# Shaping a nanobody around an arginine on a DUF3168 protein

An arginine on a loop just beyond a short helix is the landmark of this site on a DUF3168 domain-containing protein from Streptomyces. The binder was a 112-residue nanobody, numbered here sequentially rather than by an antibody scheme.

Target sequence: MDGRVVALGTQATIISGTARSCGLGAIPLSTATPTGAALPYTVLYDLGQIPSGAPFGDPASEAAVLVQVTSYASTADIALATADKVRRAFLQRNAADTDWAFPITLTGYKVIGRESDREDGLGLSGSNYSYVQRFKLHVSTSS

Starting nanobody: EVQLVESGGGLVQAGGSLRLSCVASGITSFDGELAWYRQPPGNERDWVATIDGDNTQYADSVKGRFTVSRDNAKNTLYLQMNSLEPEDTATYYCWDWDRYIWGQGTLVTVSS

Modelled complex:
């Protein structure tokens, strides 16, 4: 799987589903501040891929992709609310229950499943509150 | 029944400005976390701007050109759009995080 396509497409879904900035492996940048975007924001980390092409004998045909999304906020309440928006961005169904509420579009690939992997919960990161969540995406080639 | 109604969309030339409004009805307050999204023709809905109290955030593609604001006395959310470009062409939606509802959208078309 092209890791850049997966990371950028997932980042776009997090931005859309949370209505706030999402960094890729770093604090989101802002031209208005030297330290990045205003709180609350999210950061997406790509944790790697596990090929799962065994049913077809082609390990490149499917993969499980692990991602971490860390929510940062000035208060615990806001960090919890931001984390709920992240969870909904990944796992909420649309009103008709026919698809996911926030699509993940990956050029050349198809997201065939999504699930929560784990949540580490509320923590402190310097003077800010954080909430760490991990998700698993099941991805196949779109051919 | 709570409804969000967007207005202020239309046809505008590149470099122009528009101000969008989103009016909430059927509620007593509109002071929670609110957002603007847009959906370009044939594309997915994209986040534009968020307001929560005095805190505002903007997508990189609109930062410096768009300003989100609200008037709590009128239960109205605004989006001031300046220096419009053809890629800003989209249906613009407001979103209410407290009630999980969308407005019906207002079309903005930016032509050269």
């Amino acid at each position: 799987m092209d890791g850049r396509v997966v990371a950028l497409g997932t980042q776009a879904t997090i931005i859309s589903g949370t209505a706030r900035s999402c960094g890729l492996g770093a604090i989101p940048l802002s031209t208005a501040t030297p330290t990045g975007a205003a709180l609350p924001y999210t950061v997406l980390y790509d944790l790697g891929q596990i090929p799962s092409g065994a049913p077809f004998g082609d390990p490149a045909s499917e993969a499980a992709v692990l991602v971490q999304v860390t929510s940062y906020a000035s208060t615990a309440d806001i960090a919890l609310a931001t984390a709920d928006k992240v969870r909904r961005a990944f796992l909420q169904r649309n009103a008709a229950d026919t698809d996911w509420a926030f699509p993940i579009t990956l050029t050349g690939y198809k997201v065939i499943g999504r699930e929560s992997d784990r949540e580490d919960g509320l923590g402190l990161s310097g003077s800010n509150y954080s909430y760490v969540q991990r998700f698993k995406l099941h991805v196949s080639t779109s051919s | 029944e709570v409804q969000l109604v967007e207005s202020g969309g239309g046809l505008v030339q590149a470099g122009g400005s528009l101000r969008l409004s989103c009016v909430a009805s059927g509620i007593t307050s509109f002071d929670g976390e609110l957002a603007w999204y847009r959906q370009p023709p044939g594309n997915e809905r994209d986040w534009v701007a968020t307001i929560d109290g005095d805190n505002t955030q903007y997508a990189d593609s609109v930062k410096g050109r768009f300003t989100v604001s609200r008037d709590n006395a009128k239960n109205t959310l605004y989006l001031q759009m300046n220096s419009l470009e053809p890629e800003d062409t989209a249906t613009y939606y407001c979103w209410d995080w407290d009630r999980y509802i969308w407005g019906q959208g207002t079309l903005v078309t930016v032509s050269s």

All structures were computed, and every outcome reflects how a predictive model rated the variant's interface, with nothing measured.

At the outset, the target's Arg20 and Lys85 both formed salt bridges with the nanobody's Glu33. The neighbouring target stretch from Ile15 to Ala19 met the nanobody's Tyr37, Trp47, Thr50 and Trp97. Each step applied one or two swaps to the best design so far, called the parent sequence.

## The helical face and its surroundings

The first step, p.Ala35Asn + p.Trp97Thr, came out behind in the prediction. Ala35 in CDR1 had grazed the target's Ala19, while Trp97 in CDR3 had covered Gly17, Thr18, Ala19 and Lys85. The variant could not be placed reliably on the target. Losing a broad ring or adding a polar group beside Ala19 could each have been responsible.

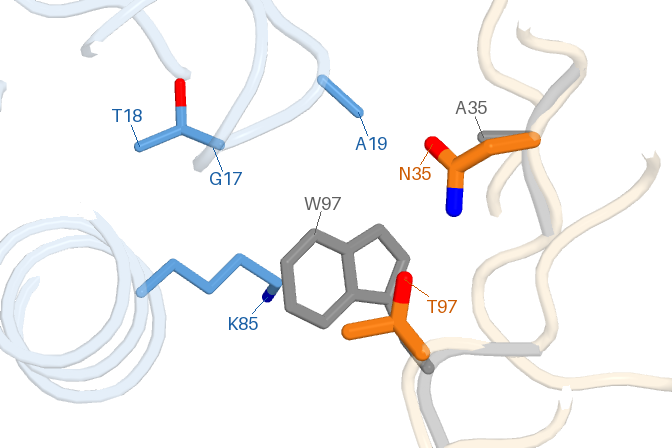
The p.Ala35Asn + p.Trp97Thr swaps near Gly17, Thr18, Ala19 and Lys85, with old side chains gray, new ones orange and target residues blue. Here and below, any dashes link polar atoms that lie close in one sampled model; a bond that most other predictions lack is treated as absent in the text.

In CDR2, p.Asp52Glu was predicted to be damaging. Asp52 had no consistent target contact in this parent sequence, yet lengthening it by one methylene left the binding geometry uncertain. The contacts offered no explanation.

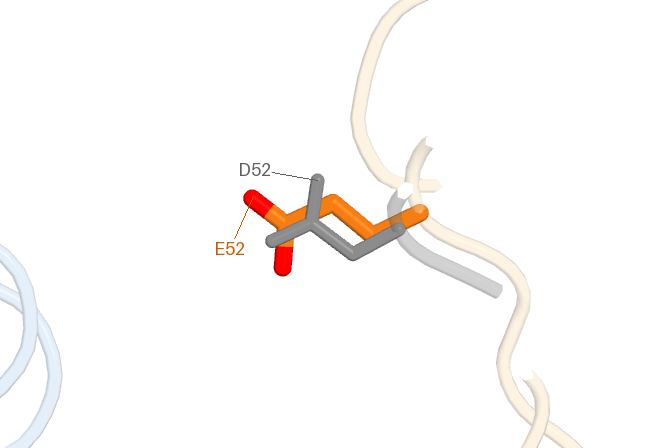
The p.Asp52Glu swap, with no target residue close enough to show.

With p.Trp97Phe, the nanobody came out ahead in the prediction. The smaller ring kept the contacts with the target's Thr18, Ala19 and Lys85, giving up only Gly17. Phenylalanine may have fitted this patch more comfortably while still supplying a flat, nonpolar face. The variant became the parent sequence.

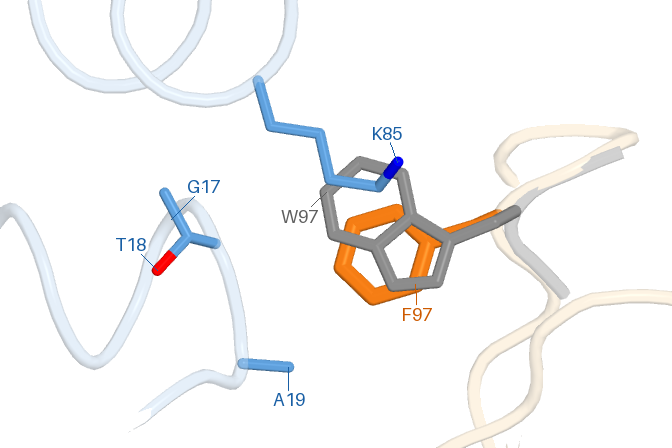
The p.Trp97Phe swap beside the target's Gly17, Thr18, Ala19 and Lys85.

Further along CDR3, p.Tyr100Glu was predicted to destabilize the complex severely. Tyr100 had rested against the target's Arg88, and no dependable pose emerged with glutamate. An acid might seem a natural partner for arginine, but an aromatic ring can lie along its side chain, and that broad contact probably mattered more.

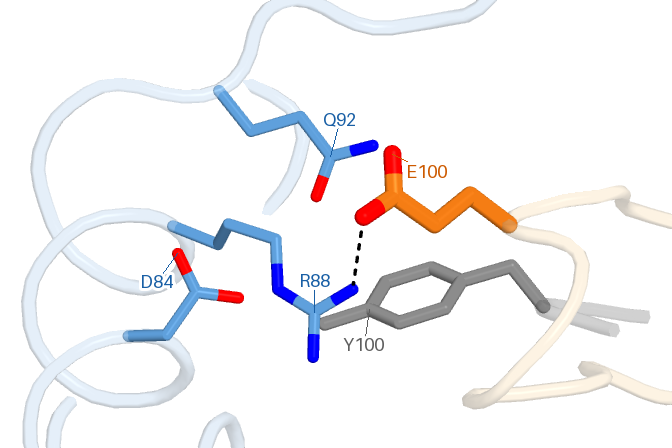
The p.Tyr100Glu swap near the target's Asp84, Arg88 and Gln92.

## The basic pair and the CDR2 rim

The CDR1 swap p.Glu33Pro fell far behind in the prediction. It removed the carboxylate that had bridged the target's Arg20 and Lys85, and the model no longer settled on a binding mode. Proline could not replace those salt bridges and may also have strained the backbone.

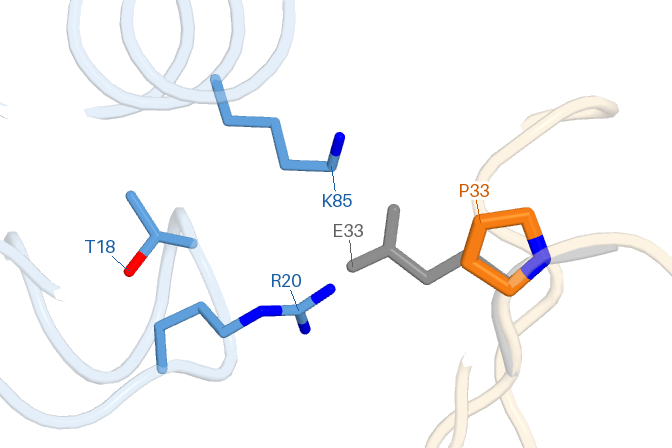
The p.Glu33Pro swap near the target's Thr18, Arg20 and Lys85.

Next, p.Thr56Met was predicted to be tolerated, with essentially no change. Thr56 in CDR2 had only brushed the target's Ala38, and methionine made no lasting contact. Its extra nonpolar surface apparently found nothing to cover, and the parent sequence was retained.

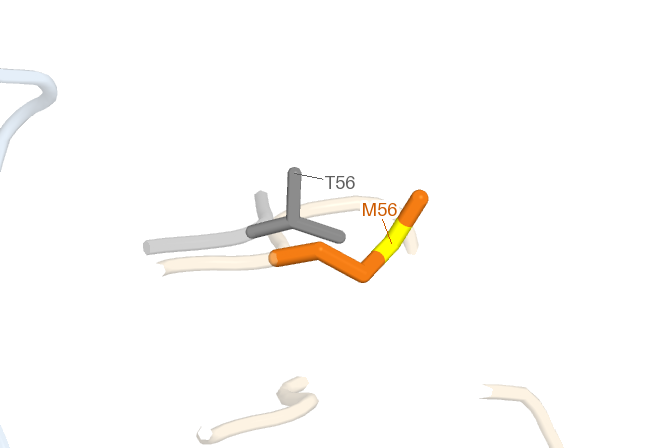
The p.Thr56Met swap, with no target residue within drawing range.

At the same position, p.Thr56Asp came out level with the parent sequence in the prediction and was not adopted. Aspartate also lost the faint touch on Ala38 without finding a partner. Similar results for a greasy and a charged side chain suggested that this position lay outside the working interface.

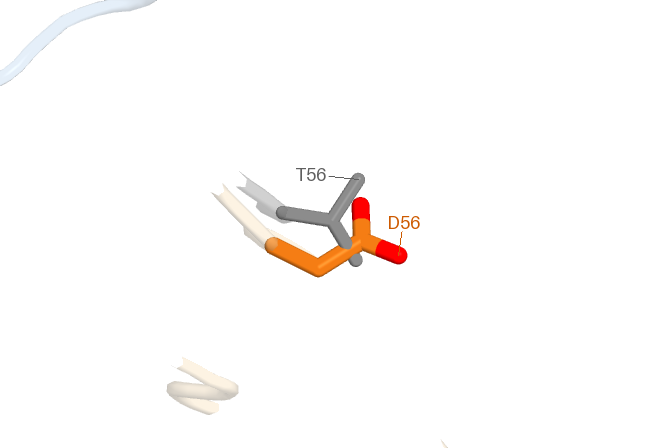
The p.Thr56Asp swap, with no target residue near enough to appear.

The charge reversal p.Glu33Lys was predicted to be highly damaging. Where glutamate had paired with the target's Arg20 and Lys85, lysine would have brought a third positive charge. No trustworthy arrangement was found, consistent with lost attraction and perhaps added repulsion.

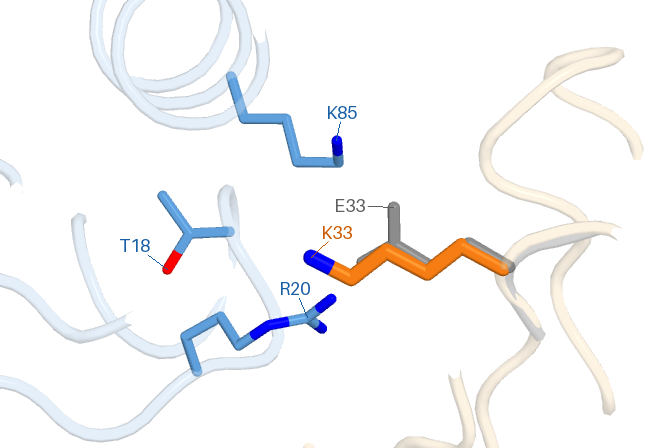
The p.Glu33Lys swap near the target's Thr18, Arg20 and Lys85.

## The surface facing Ala19

The swap p.Ala35Tyr came out far behind in the prediction. Alanine's methyl group had just reached the target's Ala19, whereas the tyrosine variant had no well-defined pose. A large ring probably could not fit where the two proteins approached so closely.

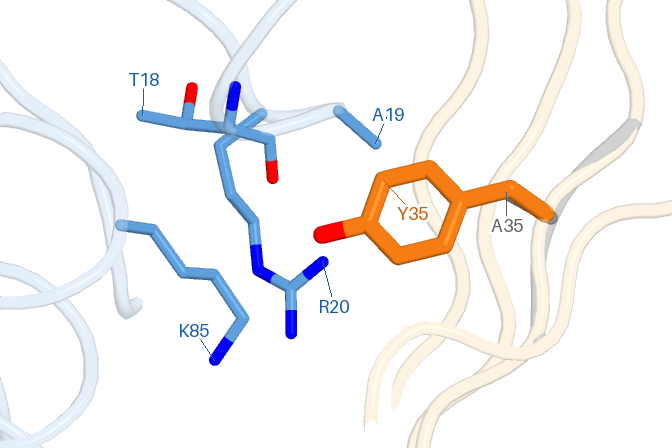
The p.Ala35Tyr swap near the target's Thr18, Ala19, Arg20 and Lys85.

In CDR2, p.Thr50Glu was predicted to destabilize the complex strongly. Thr50 had hydrogen-bonded to the backbone of the target's Ala19, and with glutamate the docking became unreliable. Despite the nearby Arg20, a long, charged side chain was probably a poor substitute for a compact hydroxyl group.

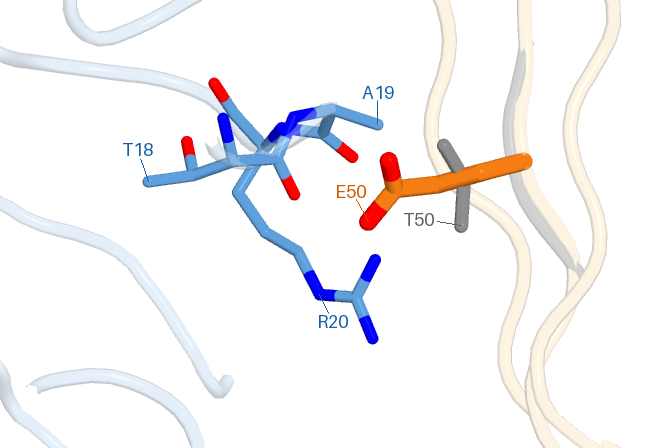
The p.Thr50Glu swap near the target's Thr18, Ala19 and Arg20.

For p.Ala35Gly, the prediction put the variant far behind the parent sequence. Only a methyl group in light contact with the target's Ala19 was removed, yet the pose became doubtful. Since tyrosine had also fared badly, alanine may have been the right size for the gap, or may have helped keep the nanobody's own strand in shape.

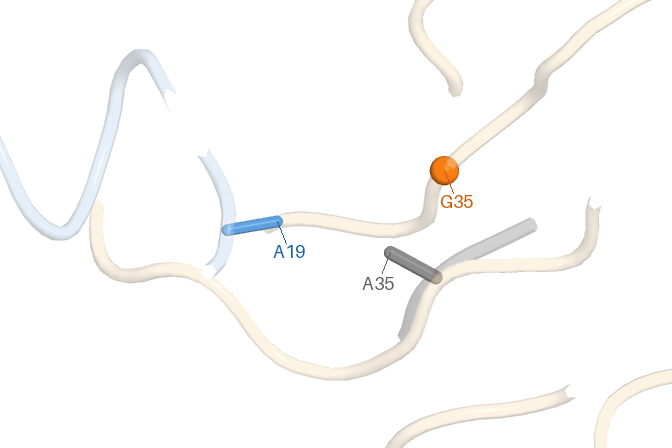
The p.Ala35Gly swap opposite the target's Ala19.

Together, p.Thr50Ala + p.Asp52Leu were predicted to be very damaging. In this parent sequence, Asp52 formed a salt bridge with the target's Arg20, alongside the hydrogen bond from Thr50 to the Ala19 backbone. Neither new side chain could supply those interactions, and no convincing complex resulted. This step could not divide the cost between them.

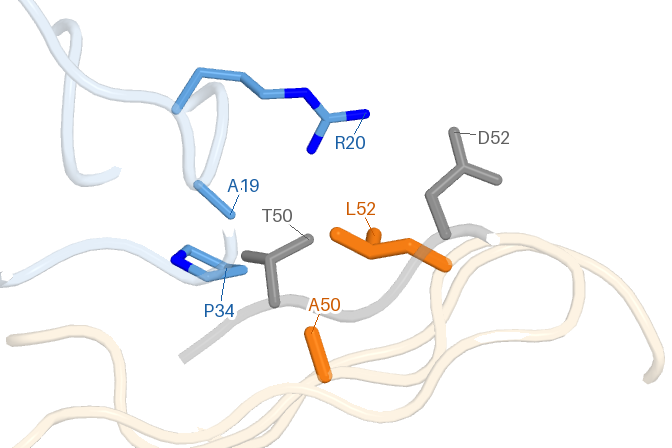
The p.Thr50Ala + p.Asp52Leu swaps near the target's Ala19, Arg20 and Pro34.

## Arg20 and its neighbours

The combination p.Gln57Leu + p.Ile101Thr came out far ahead in the prediction and became the parent sequence. Gln57 in CDR2 had touched the target's Arg20 and Ala38 and hydrogen-bonded to the backbones of Ser21, Ala38 and Pro40. Leucine kept only the packing against Arg20 and Ala38. Position 101 in CDR3 had no persistent target contact before or after.

Elsewhere, the nanobody's Asp60 gained contact with the target's Thr31, including a hydrogen bond to its backbone, and Tyr100 reached the target's Phe102. Asn55 lost its hydrogen bond to the target's Leu39 backbone, and Phe97 slipped off Thr18. The nanobody may have settled into a slightly different seat, although neither swap could be credited alone.

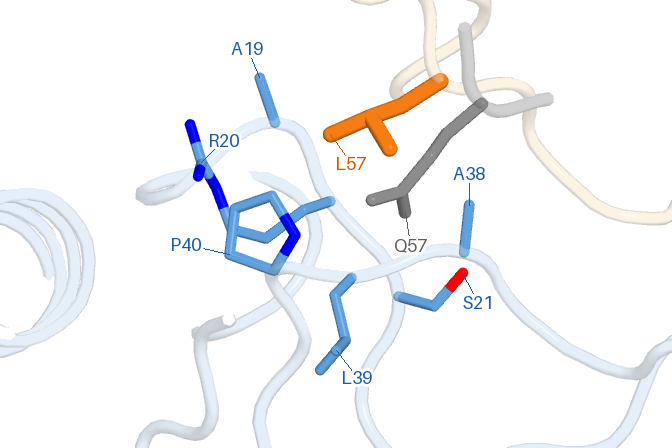
The p.Gln57Leu swap near the target's Arg20, Ser21, Ala38 and Pro40.

Then p.Glu33Asp was predicted to stabilize the complex. The shorter acid preserved both salt bridges, to the target's Arg20 and Lys85, and also nestled against Lys85. The nanobody's Asp52 regained its intermittent bridge to Arg20, while Phe97 recovered Gly17 and Thr18. A shorter reach plausibly drew the surfaces closer, and the swap was carried forward.

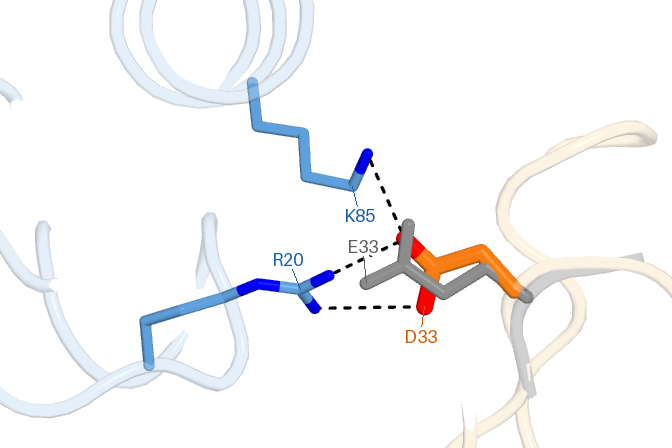
The p.Glu33Asp swap beside the target's Arg20 and Lys85.

The reversion p.Phe97Trp came out behind in the prediction. Tryptophan still met the target's Gly17, Thr18 and Lys85 but lost Ala19, and the nanobody's Trp47 lost its hydrogen bond to the Ala19 backbone. Phenylalanine had now been preferred in two backgrounds, suggesting that the larger ring was harder to accommodate.

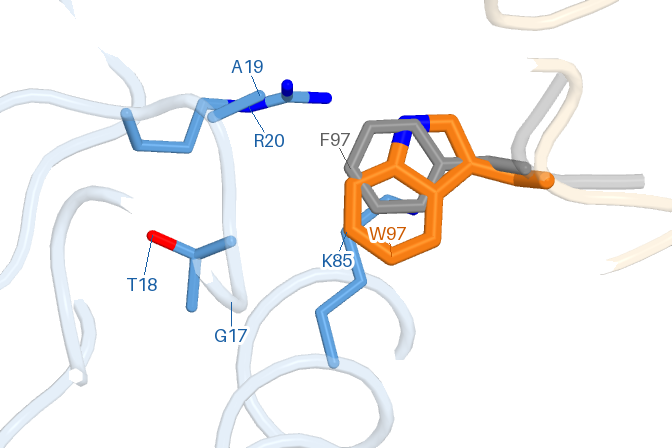
The p.Phe97Trp swap near the target's Gly17, Thr18, Ala19, Arg20 and Lys85.

On its own, p.Asp52Leu was predicted to be severely destabilizing. Leucine is close to aspartate in shape but could not maintain the salt bridge to the target's Arg20, and the placement became uncertain. This swap might therefore have sufficed for the earlier paired result. Because glutamate had also lost ground, the position seemed to need both the charge and the short length.

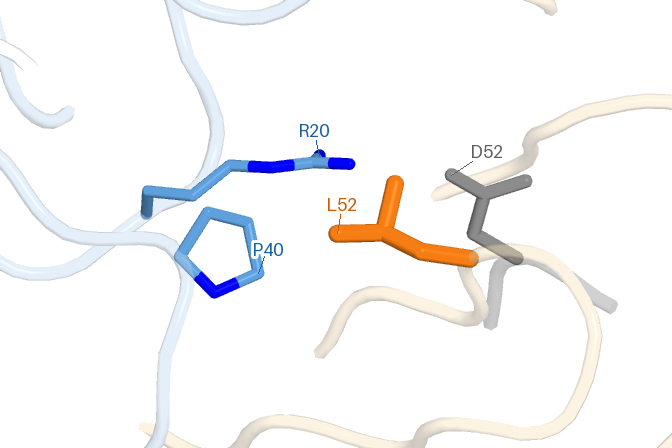
The p.Asp52Leu swap near the target's Arg20 and Pro40.

The swap p.Asp33Tyr landed far behind in the prediction. Aspartate had engaged the target's Arg20 and Lys85 together, while tyrosine yielded no credible pose. As with proline and lysine, the missing negative charge was the likeliest cause.

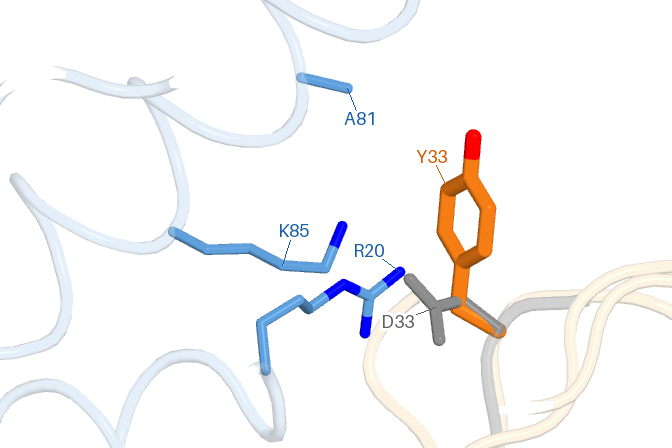
The p.Asp33Tyr swap near the target's Arg20, Ala81 and Lys85.

## The whole interface

The best design carried p.Glu33Asp + p.Gln57Leu + p.Trp97Phe + p.Ile101Thr. It came out far ahead of the starting nanobody in the prediction, although its interface was modelled with only moderate confidence.

Final nanobody: EVQLVESGGGLVQAGGSLRLSCVASGITSFDGDLAWYRQPPGNERDWVATIDGDNTLYADSVKGRFTVSRDNAKNTLYLQMNSLEPEDTATYYCWDFDRYTWGQGTLVTVSS

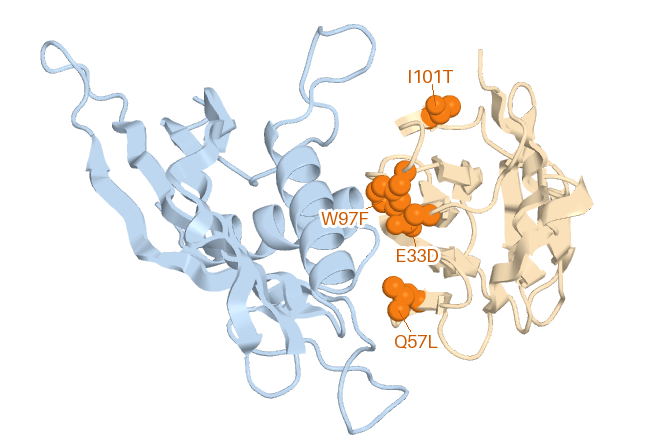
The final complex, with the target pale blue, the nanobody pale orange and the changed side chains as orange spheres.

The predictions favored short acids at the target's basic pair: Asp33 shared between Arg20 and Lys85, and Asp52 as a second partner for Arg20. Around Ala19, they favored a close fit, with alanine at nanobody position 35, threonine at 50 and phenylalanine over tryptophan at 97. The nanobody's Tyr37 and Trp47 also held this stretch, but were never varied.

Toward the edges, the predictions favored an aromatic Tyr100 against the target's Arg88, Gln92 and Phe102. Leu57 against Arg20 and Ala38 was supported only in combination with Thr101, while position 56 accepted both replacements tried. The changes to avoid were removing either short acid, enlarging or deleting the methyl group at 35, and putting glutamate at 50 or 100 simply because a target arginine lay nearby.